Designing a minibinder against tRNA-specific adenosine deaminase 2

The target is tRNA-specific adenosine deaminase 2 from a jawed vertebrate, or possibly one domain of it: MTEEIQNWMHKAFQMAQDALNNGEVPVGCLMVYDNQVVGKGRNEVNETKNATRHAEMVAIDQVLDWCEKNSKKSRDVFENIVLYVTVEPCIMCAGALRLLKIPLVVYGCRNERFGGCGSVLNVAGDNIPDTGTEFKYIGGYQAEKAVELLKTFYKQENPNAPRSKVRKKE

The starting binder has 75 residues: QLPYTFEIMFQLLVNILKVLAVSDSPDAVPFKVNIAGEKATLLIKKKDRKIAEKIVENFRDFLAAFYELEKKANQ

Predicted structure:
């Protein structure tokens, strides 16, 4: 089990590194069902800096496509998915994961600005009426690597910007 | 298509904000949300206004990511 988590997180980080190498926000995301990847997401180049929500949204869309192609009921698939992501899901993404009833999220670094798995709110685990099912989360997998990838990206994006802080700590 | 519409996502936002909602607190103030024609008003404690605003900001960024995916799919 721990080795399996490490293998999936390794692949999520490979996706994050690939995104960085192609000038995209380095967030990697895998949705694993029945020991296979049925959805994956990474950011594409754009002007928004809120990459985590994009990656999870892309992965969800791919799972739906996979369900249709494989004649699976999407509800049954999502309820048996583990999400592996290099950055803690934001508040709204955590809410969406509750509605889908995904049982487990494994993440790398915290999302200090908008994290929904304990950093800003605990949408994943708190009692929130009429909002799907709480889910378990495990964070901290190579958190320093995840942070370093993000820092590298934001330095590349603003090479001529002042070298003061460019991100809020909240 | 994605598993949710704007209306479903707006209802999710309202449900999350209800974590902060109060019914008859003397220090309660109205907190109004109006996005793309969908409206909600909740009573929250004045001290919770900042976190409620942060939640709404997160929702706007969430929707922006959704619309960028649709734009790319239509190219």
């Amino acid at each position: 089990m721990t080795e399996e988590i490490q293998n999936w997180m390794h692949k999520a980080f490979q996706m994050a590194q690939d995104a960085l190498n192609n000038g995209e926000v380095p967030v990697g995301c895998l949705m694993v069902y029945d020991n296979q990847v049925v959805g994956k997401g990474r950011n594409e180049v754009n002007e928004t800096k809120n990459a985590t929500r994009h990656a999870e949204m892309v992965a969800i869309d791919q799972v739906l496509d996979w369900c249709e192609k494989n004649s699976k009921k999407s509800r049954d698939v999502f309820e048996n998915i583990v999400l592996y992501v290099t950055v803690e899901p934001c508040i709204m993404c955590a809410g969406a994961l509750r509605l889908l009833k995904i049982p487990l999220v494994v993440y790398g670094c915290r999302n200090e600005r908008f994290g929904g798995c304990g950093s800003v709110l605990n949408v994943a685990g708190d009692n929130i009426p009429d909002t799907g099912t709480e889910f378990k989360y495990i964070g901290g997998y190579q958190a320093e690597k995840a942070v370093e990838l993000l820092k590298t990206f934001y330095k590349q994006e603003n090479p001529n910007a002042p070298r003061s802080k460019v991100r809020k700590k909240e | 298509q994605l598993p949710y519409t704007f209306e479903i996502m707006f209802q999710l936002l309202v449900n999350i904000l209800k974590v902060l909602a109060v019914s008859d607190s003397p220090d309660a103030v109205p907190f109004k949300v109006n996005i793309a024609g969908e409206k909600a008003t909740l009573l929250i404690k004045k001290k919770d206004r900042k976190i409620a605003e942060k939640i709404v900001e997160n929702f706007r960024d969430f929707l922006a990511a959704f619309y960028e995916l649709e734009k790319k799919a239509n190219q």

The site centers on a nonpolar stretch of target helix bearing Ile91, Met92, Gly95 and Leu99, flanked by helical Met57 and by loops carrying Phe114, Leu121 and Ile128. The binder covers it with an N-terminal loop and two helices. Every structure and effect described here is predicted, and none comes from measurement. Each mutant is compared with the parent, meaning the best design up to that point.

Leu13Tyr: keep or toss, as far as binding goes? Toss; predicted binding worsens. Leu13, in the binder's first helix, only grazes target Met92, yet with tyrosine there the binder has no reliable placement on the target. So marginal a contact does not explain the loss.

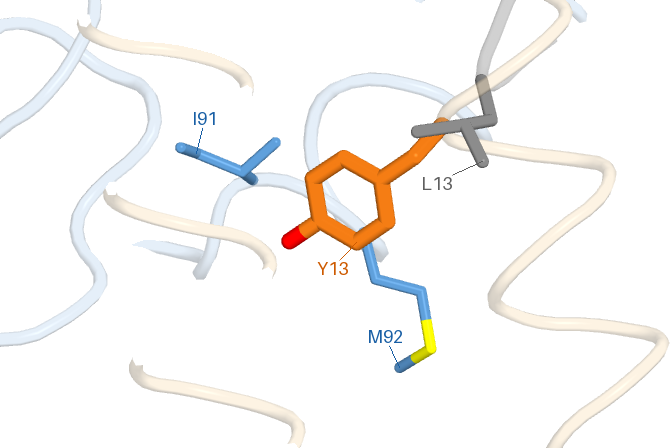
Leu13Tyr beside target Ile91 and Met92, with the old side chain in gray, the new one in orange and target residues in blue. The close-ups each come from a single predicted structure, whose polar contacts are dashed; the text counts only contacts that most of the models share.

True or false: Asn58Tyr would boost the binder's affinity for the target? False; computed affinity goes down. From the second helix, Asn58 rests against target Cys90, Met92 and Phe114 and hydrogen-bonds to the backbone of Ile91 and Met92. The mutant's position is uncertain, but a long aromatic side chain probably cannot reproduce the bonds of a compact amide.

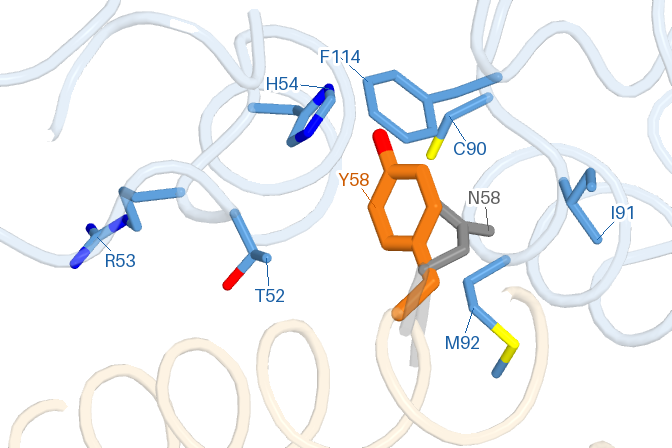
Asn58Tyr among target residues including Cys90, Ile91, Met92 and Phe114.

Would Leu12Asp be a step backward for this binder? Yes, binding is predicted to worsen. Leu12, in the first helix, lies across target Met92, Gly95 and Leu99, whereas the aspartate mutant yields no dependable complex. Burying a carboxylate on this greasy surface would likely cost it its surrounding water with little in return.

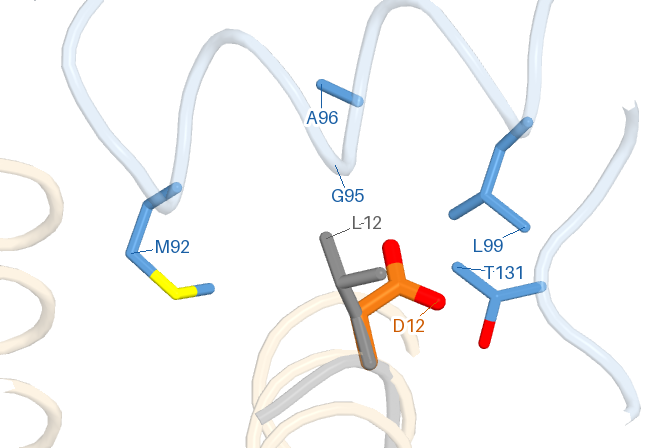
Leu12Asp laid onto the parent's pose, near target Met92, Gly95 and Leu99.

Where does Leu12Ala belong: stronger binder, weaker binder, or no change? Weaker binder, by prediction. Again no clear bound arrangement emerges. Alanine is nonpolar, but its methyl group is presumably too short to span target Met92, Gly95 and Leu99 as leucine does, which suggests that size matters here as well as polarity.

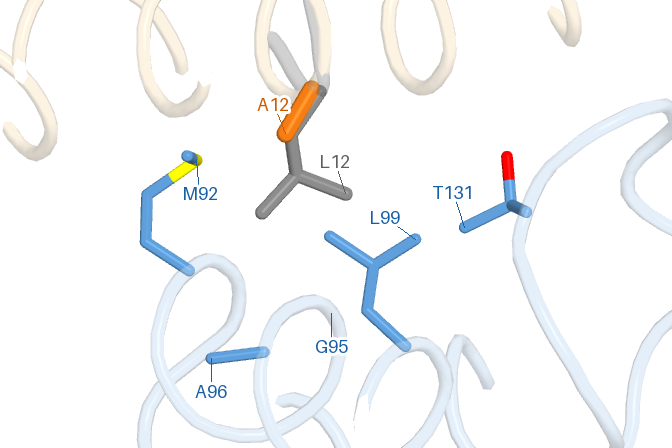
Leu12Ala overlaid on the parent's pose, with target Met92, Gly95 and Leu99.

Keep or toss Asn58Val? Toss; modelled binding weakens, and the binder cannot be placed with confidence. Valine is close to asparagine in size, but its side chain cannot hydrogen-bond to the backbone of target Ile91 and Met92. Taken with the tyrosine mutant, this points to the amide as the useful feature of binder position 58.

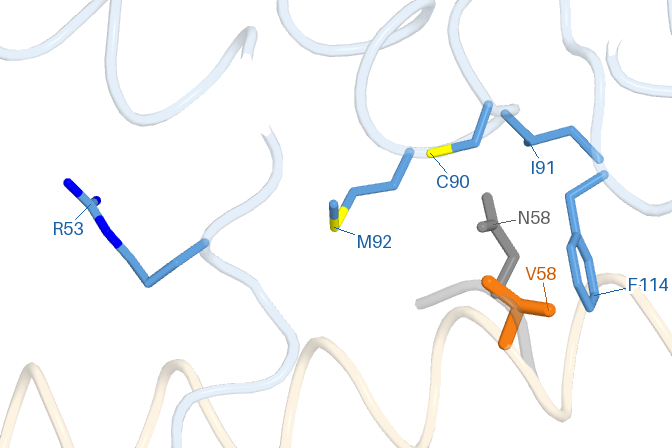
Asn58Val with target Arg53, Cys90, Ile91, Met92 and Phe114.

Glu57Leu would raise affinity: true or false? False; predicted affinity falls. Glu57, in the second helix, leans on target Phe114, and the leucine mutant has no well-defined position. Leucine ought to suit an aromatic neighbor, so that contact alone does not account for the result. The loss of glutamate's charge near target Arg113 may matter.

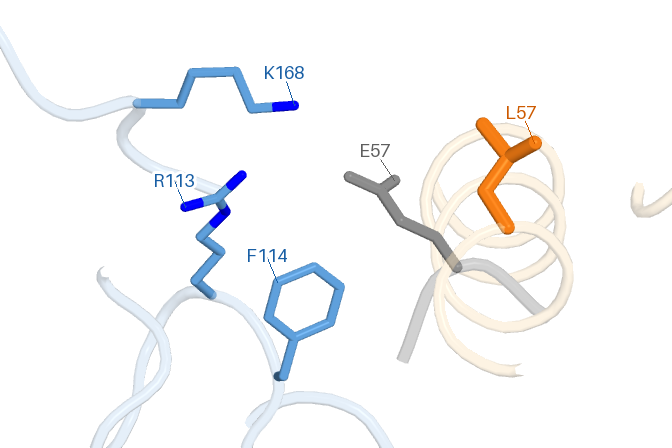
Glu57Leu laid onto the parent's pose, with target Arg113, Phe114 and Lys168.

Would Asn15His set the binder back? Yes, computed binding worsens. Asn15, in the first helix, hydrogen-bonds to the backbone of target Asp130, while histidine leaves the docking unresolved. Hydrogen bonds depend on distance and angle, and the ring may hold its polar atoms where they cannot stand in for the amide.

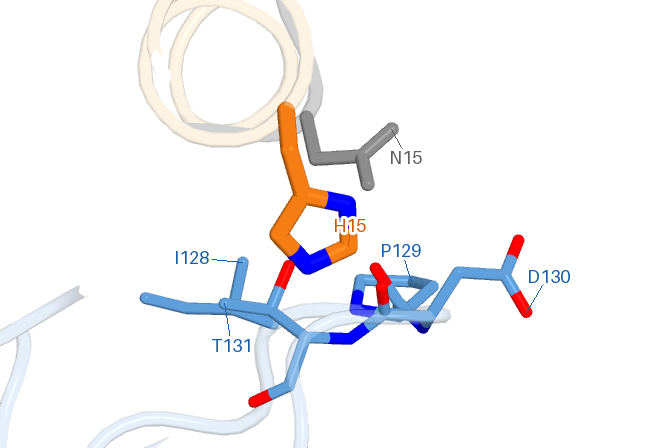
Asn15His overlaid on the parent's pose, beside target Ile128, Pro129, Asp130 and Thr131.

Which bin takes Leu12Lys: stronger, weaker, or unchanged? Weaker, according to the prediction. No trustworthy arrangement replaces leucine's fit against target Met92, Gly95 and Leu99. Lysine has a hydrocarbon stem, but this patch seems to welcome a positive tip no more than it does aspartate's negative one. The starting design is still the parent.

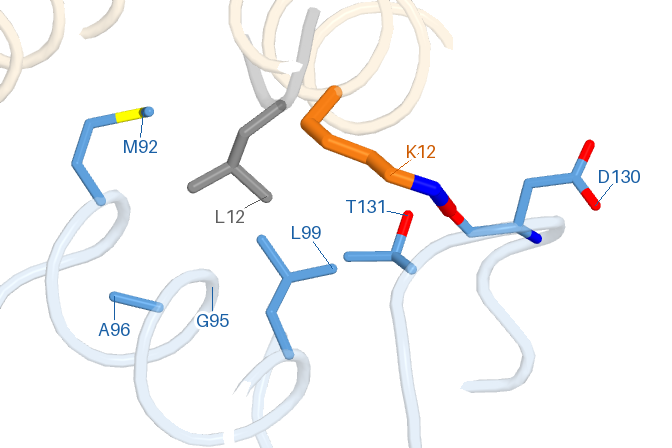
Leu12Lys near target residues including Met92, Gly95, Leu99 and Asp130.

Val19Lys: keep it or toss it? Keep; predicted binding improves, and this mutant becomes the parent. Valine, in the first helix, touches target Ile128, whereas lysine reaches Asp126 in the same target loop and forms a salt bridge. Elsewhere, binder Pro3 leaves target Leu64, and binder Asp61 loses its salt bridge to target Arg53. The new charge pair plausibly outweighs those losses.

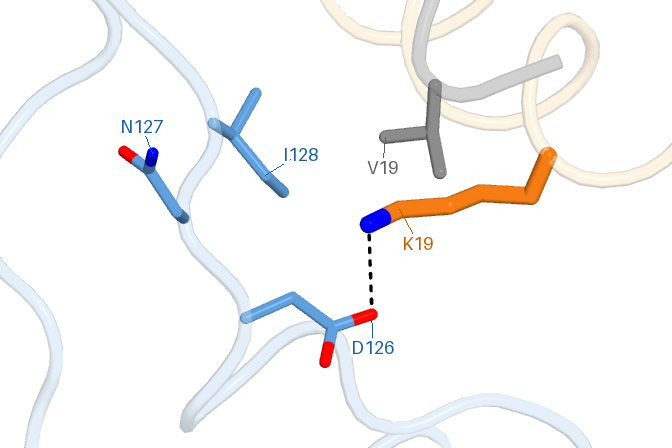
Val19Lys beside target Asp126, Asn127 and Ile128.

True or false: Ile16Trp would tighten binding? False; predicted affinity drops sharply. In the parent, Ile16 of the first helix nestles against target Ile91, Met92 and Val123. Tryptophan gives no credible bound position. It is also hydrophobic, so the likely trouble is a double ring too large for the space.

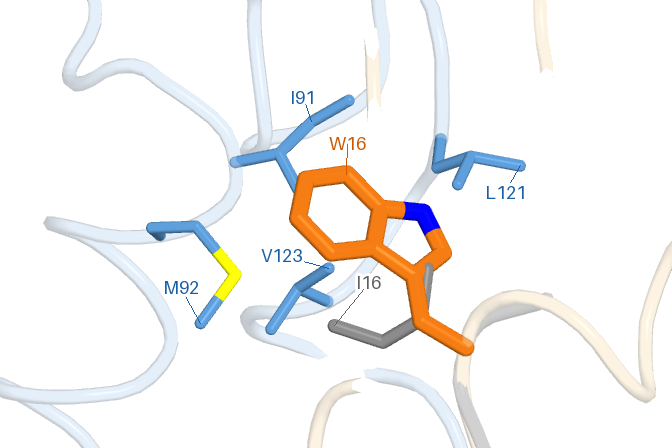
Ile16Trp laid onto the parent's pose, among target Ile91, Met92, Leu121 and Val123.

Would Tyr4Phe be a step backward? No, it is a predicted step forward, and it joins Lys19 in the parent. In the binder's N-terminal loop, either ring lies against target Ala96, Leu99 and Leu100, so shedding the hydroxyl probably makes a better match to this nonpolar patch. Binder Leu2 also gains target Phe78, binder Ile51 gains target Phe114, and binder Phe62 trades target Ala96 for His54.

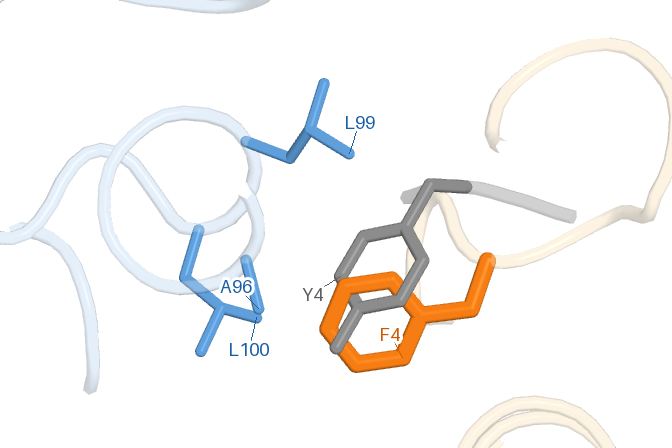
Tyr4Phe with target Ala96, Leu99 and Leu100.

Does Phe4Leu sort as a stronger binder, a weaker binder, or no change? A weaker binder, as modelled. Phenylalanine covers target Ala96, Leu99 and Leu100, but leucine retains only Leu99. Binder Leu2 and Ile55 lose touch with target Phe78 and Phe114, respectively, and the salt bridge from binder Lys72 to target Asp61 disappears. The patch appears to reward the breadth of a ring, and Phe4 stays.

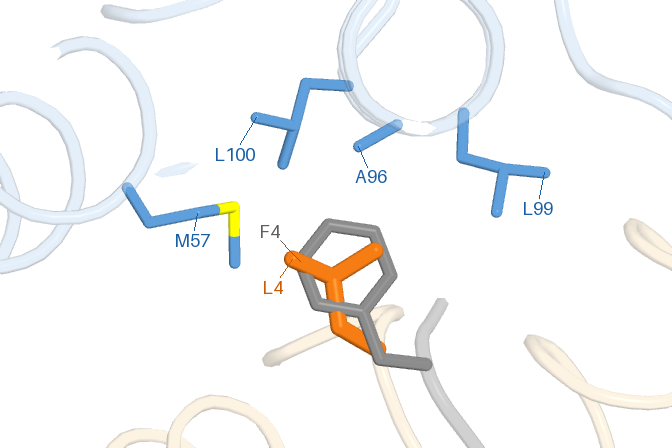
Phe4Leu with target Met57, Ala96, Leu99 and Leu100.

Is Leu12Tyr one to keep or to toss? Toss; computed binding is far worse. Leucine in this parent contacts target Met92, Gly95, Leu99 and Thr131. Tyrosine gives up Met92 and Leu99, adds Val123, and hydrogen-bonds to the target backbone at Ile91 and Gly95. Meanwhile binder Ile8 loses target Leu99, binder Ile16 loses target Val123, and binder Asn58 loses its bond to the backbone of target Met92. The larger ring seems to make its new contacts at its neighbors' expense.

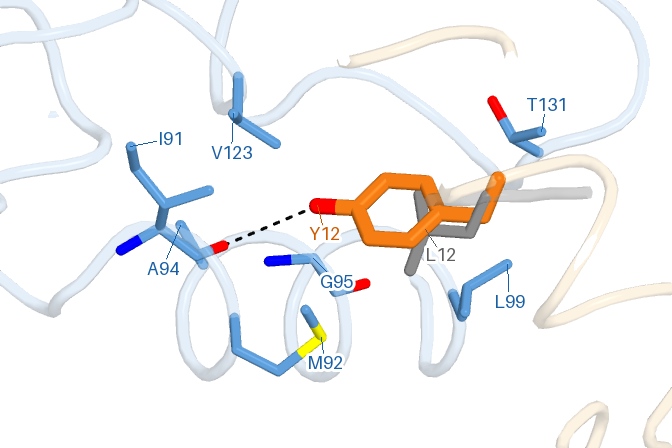
Leu12Tyr among target residues including Ile91, Met92, Gly95, Leu99 and Val123.

True or false: Phe66Leu would boost affinity? True; predicted affinity rises greatly, and the substitution is carried forward with Phe4 and Lys19. Phe66, in the second helix, sits against target Met57 and Ala96. Leucine meets target Thr52 instead, and the binder shifts. Binder Pro3, Phe4 and Met9 gain target Leu64, Met57 and Met92, respectively, while binder Leu2 releases target Leu64 and Phe78, and Pro3 leaves target Leu99. The smaller side chain may let the whole binder settle into a better fit.

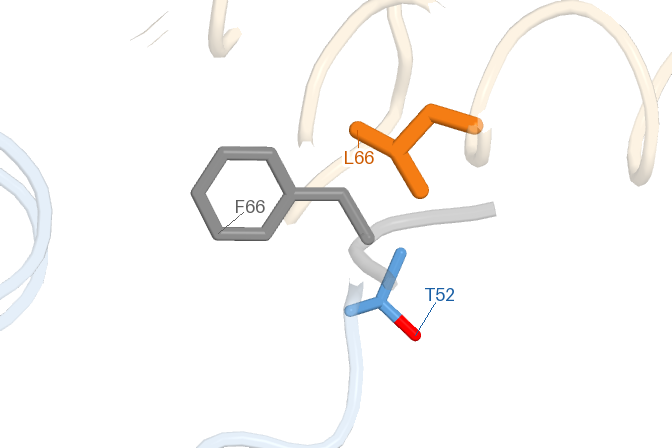
Phe66Leu beside target Thr52, with the earlier binder laid onto the new pose.

Would Asn15Tyr cost the binder ground? Yes, modelled binding worsens a great deal. Asn15 now hydrogen-bonds to both target Thr131 and the Asp130 backbone, and tyrosine exchanges these bonds for contact with target Asp126 and Ile128. The binder moves, undoing the recent gains at its Pro3, Phe4 and Met9, although its Leu2 reaches target Leu64 and its Pro3 and Ile8 reach target Leu99. As with histidine, a ring appears to be a poor replacement for the amide.

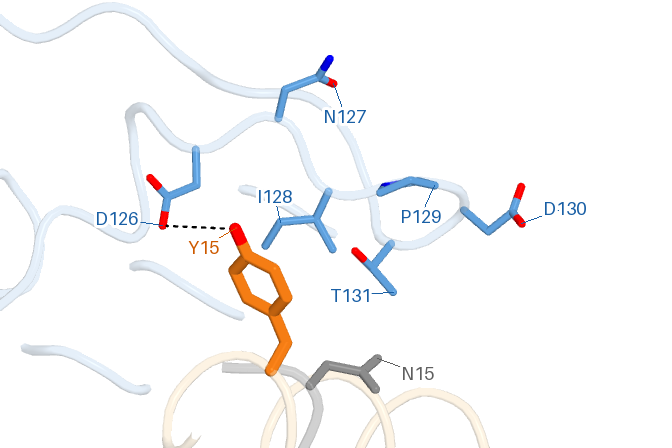
Asn15Tyr along the target loop from Asp126 to Thr131.

Stronger, weaker, or no change: where does Met9Arg fall? Much weaker, by prediction. Met9, in the first helix, rests on target Met92, while arginine finds no lasting partner on the target. The binder repositions, parting its Lys19, Phe59 and Ala65 from target Ile128, Ile91 and Ala51, respectively. New contacts from binder Leu2, Ile8 and Leu66 to target Leu64, Leu99 and Met57 do not compensate. A charged group is probably unwelcome so near the nonpolar center.

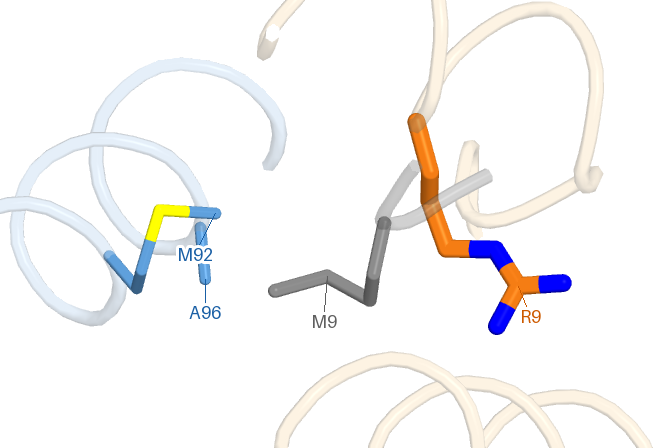
Met9Arg near target Met92 and Ala96.

Ile16Asn: keep or toss? Toss; expected binding is far weaker. Isoleucine contacts target Ile91 and Val123, whereas asparagine contacts Ile91 and Leu121 as the binder shifts. Binder Asn58 gains a contact with target Met92, but binder Pro3 loses target Leu64, and binder Asn15 loses its hydrogen bonds to target Asp130 and Thr131. Together with the tryptophan mutant, this suggests that position 16 needs a medium-sized nonpolar side chain, which may also steady its neighbor.

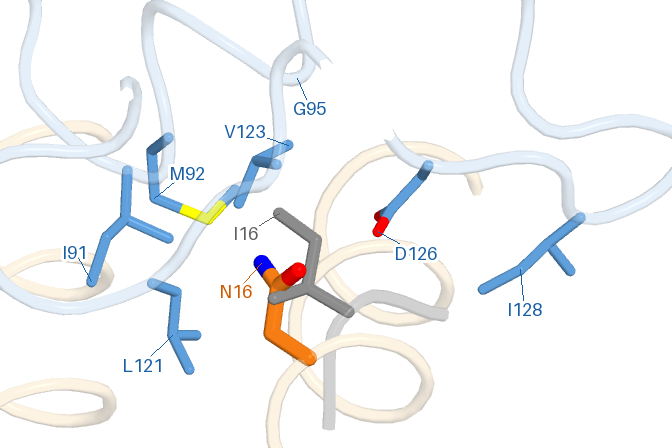
Ile16Asn among target residues including Ile91, Leu121 and Val123.

The best design of the series combines Tyr4Phe, Val19Lys and Phe66Leu. It has a confidently modelled interface and is predicted to bind far better than the starting design: QLPFTFEIMFQLLVNILKKLAVSDSPDAVPFKVNIAGEKATLLIKKKDRKIAEKIVENFRDFLAALYELEKKANQ

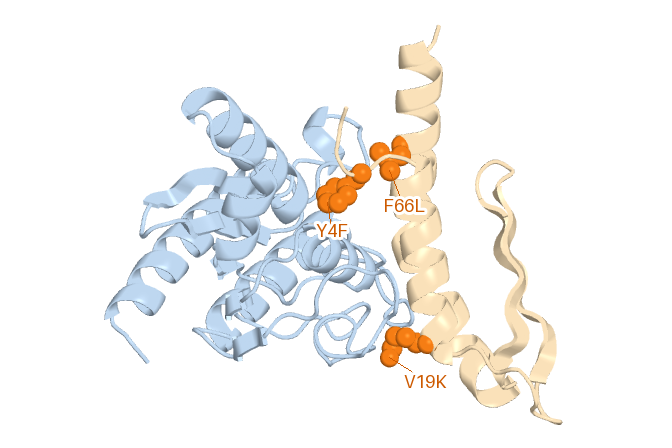
The whole final complex, with the target in pale blue, the binder in pale orange, and the side chains from Tyr4Phe, Val19Lys and Phe66Leu as orange spheres.

Against this target, the predictions favor nonpolar side chains of well-matched size at the center: binder Met9 on target Met92, Leu12 on target Gly95 and Leu99, and Ile16 on target Ile91 and Val123. Binder Ile55, Phe59 and Phe62 add to this core, though no mutant tests them. At binder position 4, a plain aromatic ring does best over target Ala96, Leu99 and Leu100. At position 66, leucine beside target Thr52 is strongly preferred to phenylalanine.

The predictions favor polar side chains where they have a definite partner. Binder Asn58 bonds to the backbone of target Ile91 and Met92, and binder Asn15 to target Asp130 and Thr131. Binder Lys19 pairs with target Asp126, and binder Glu57 with target Arg113. The changes to avoid, on the same computed evidence, are charge at binder positions 9 and 12, a polar amide at 16, large rings at 12, 13 and 16, shrinking Phe4 or Leu12, and giving up the glutamate at 57 or the asparagines at 15 and 58.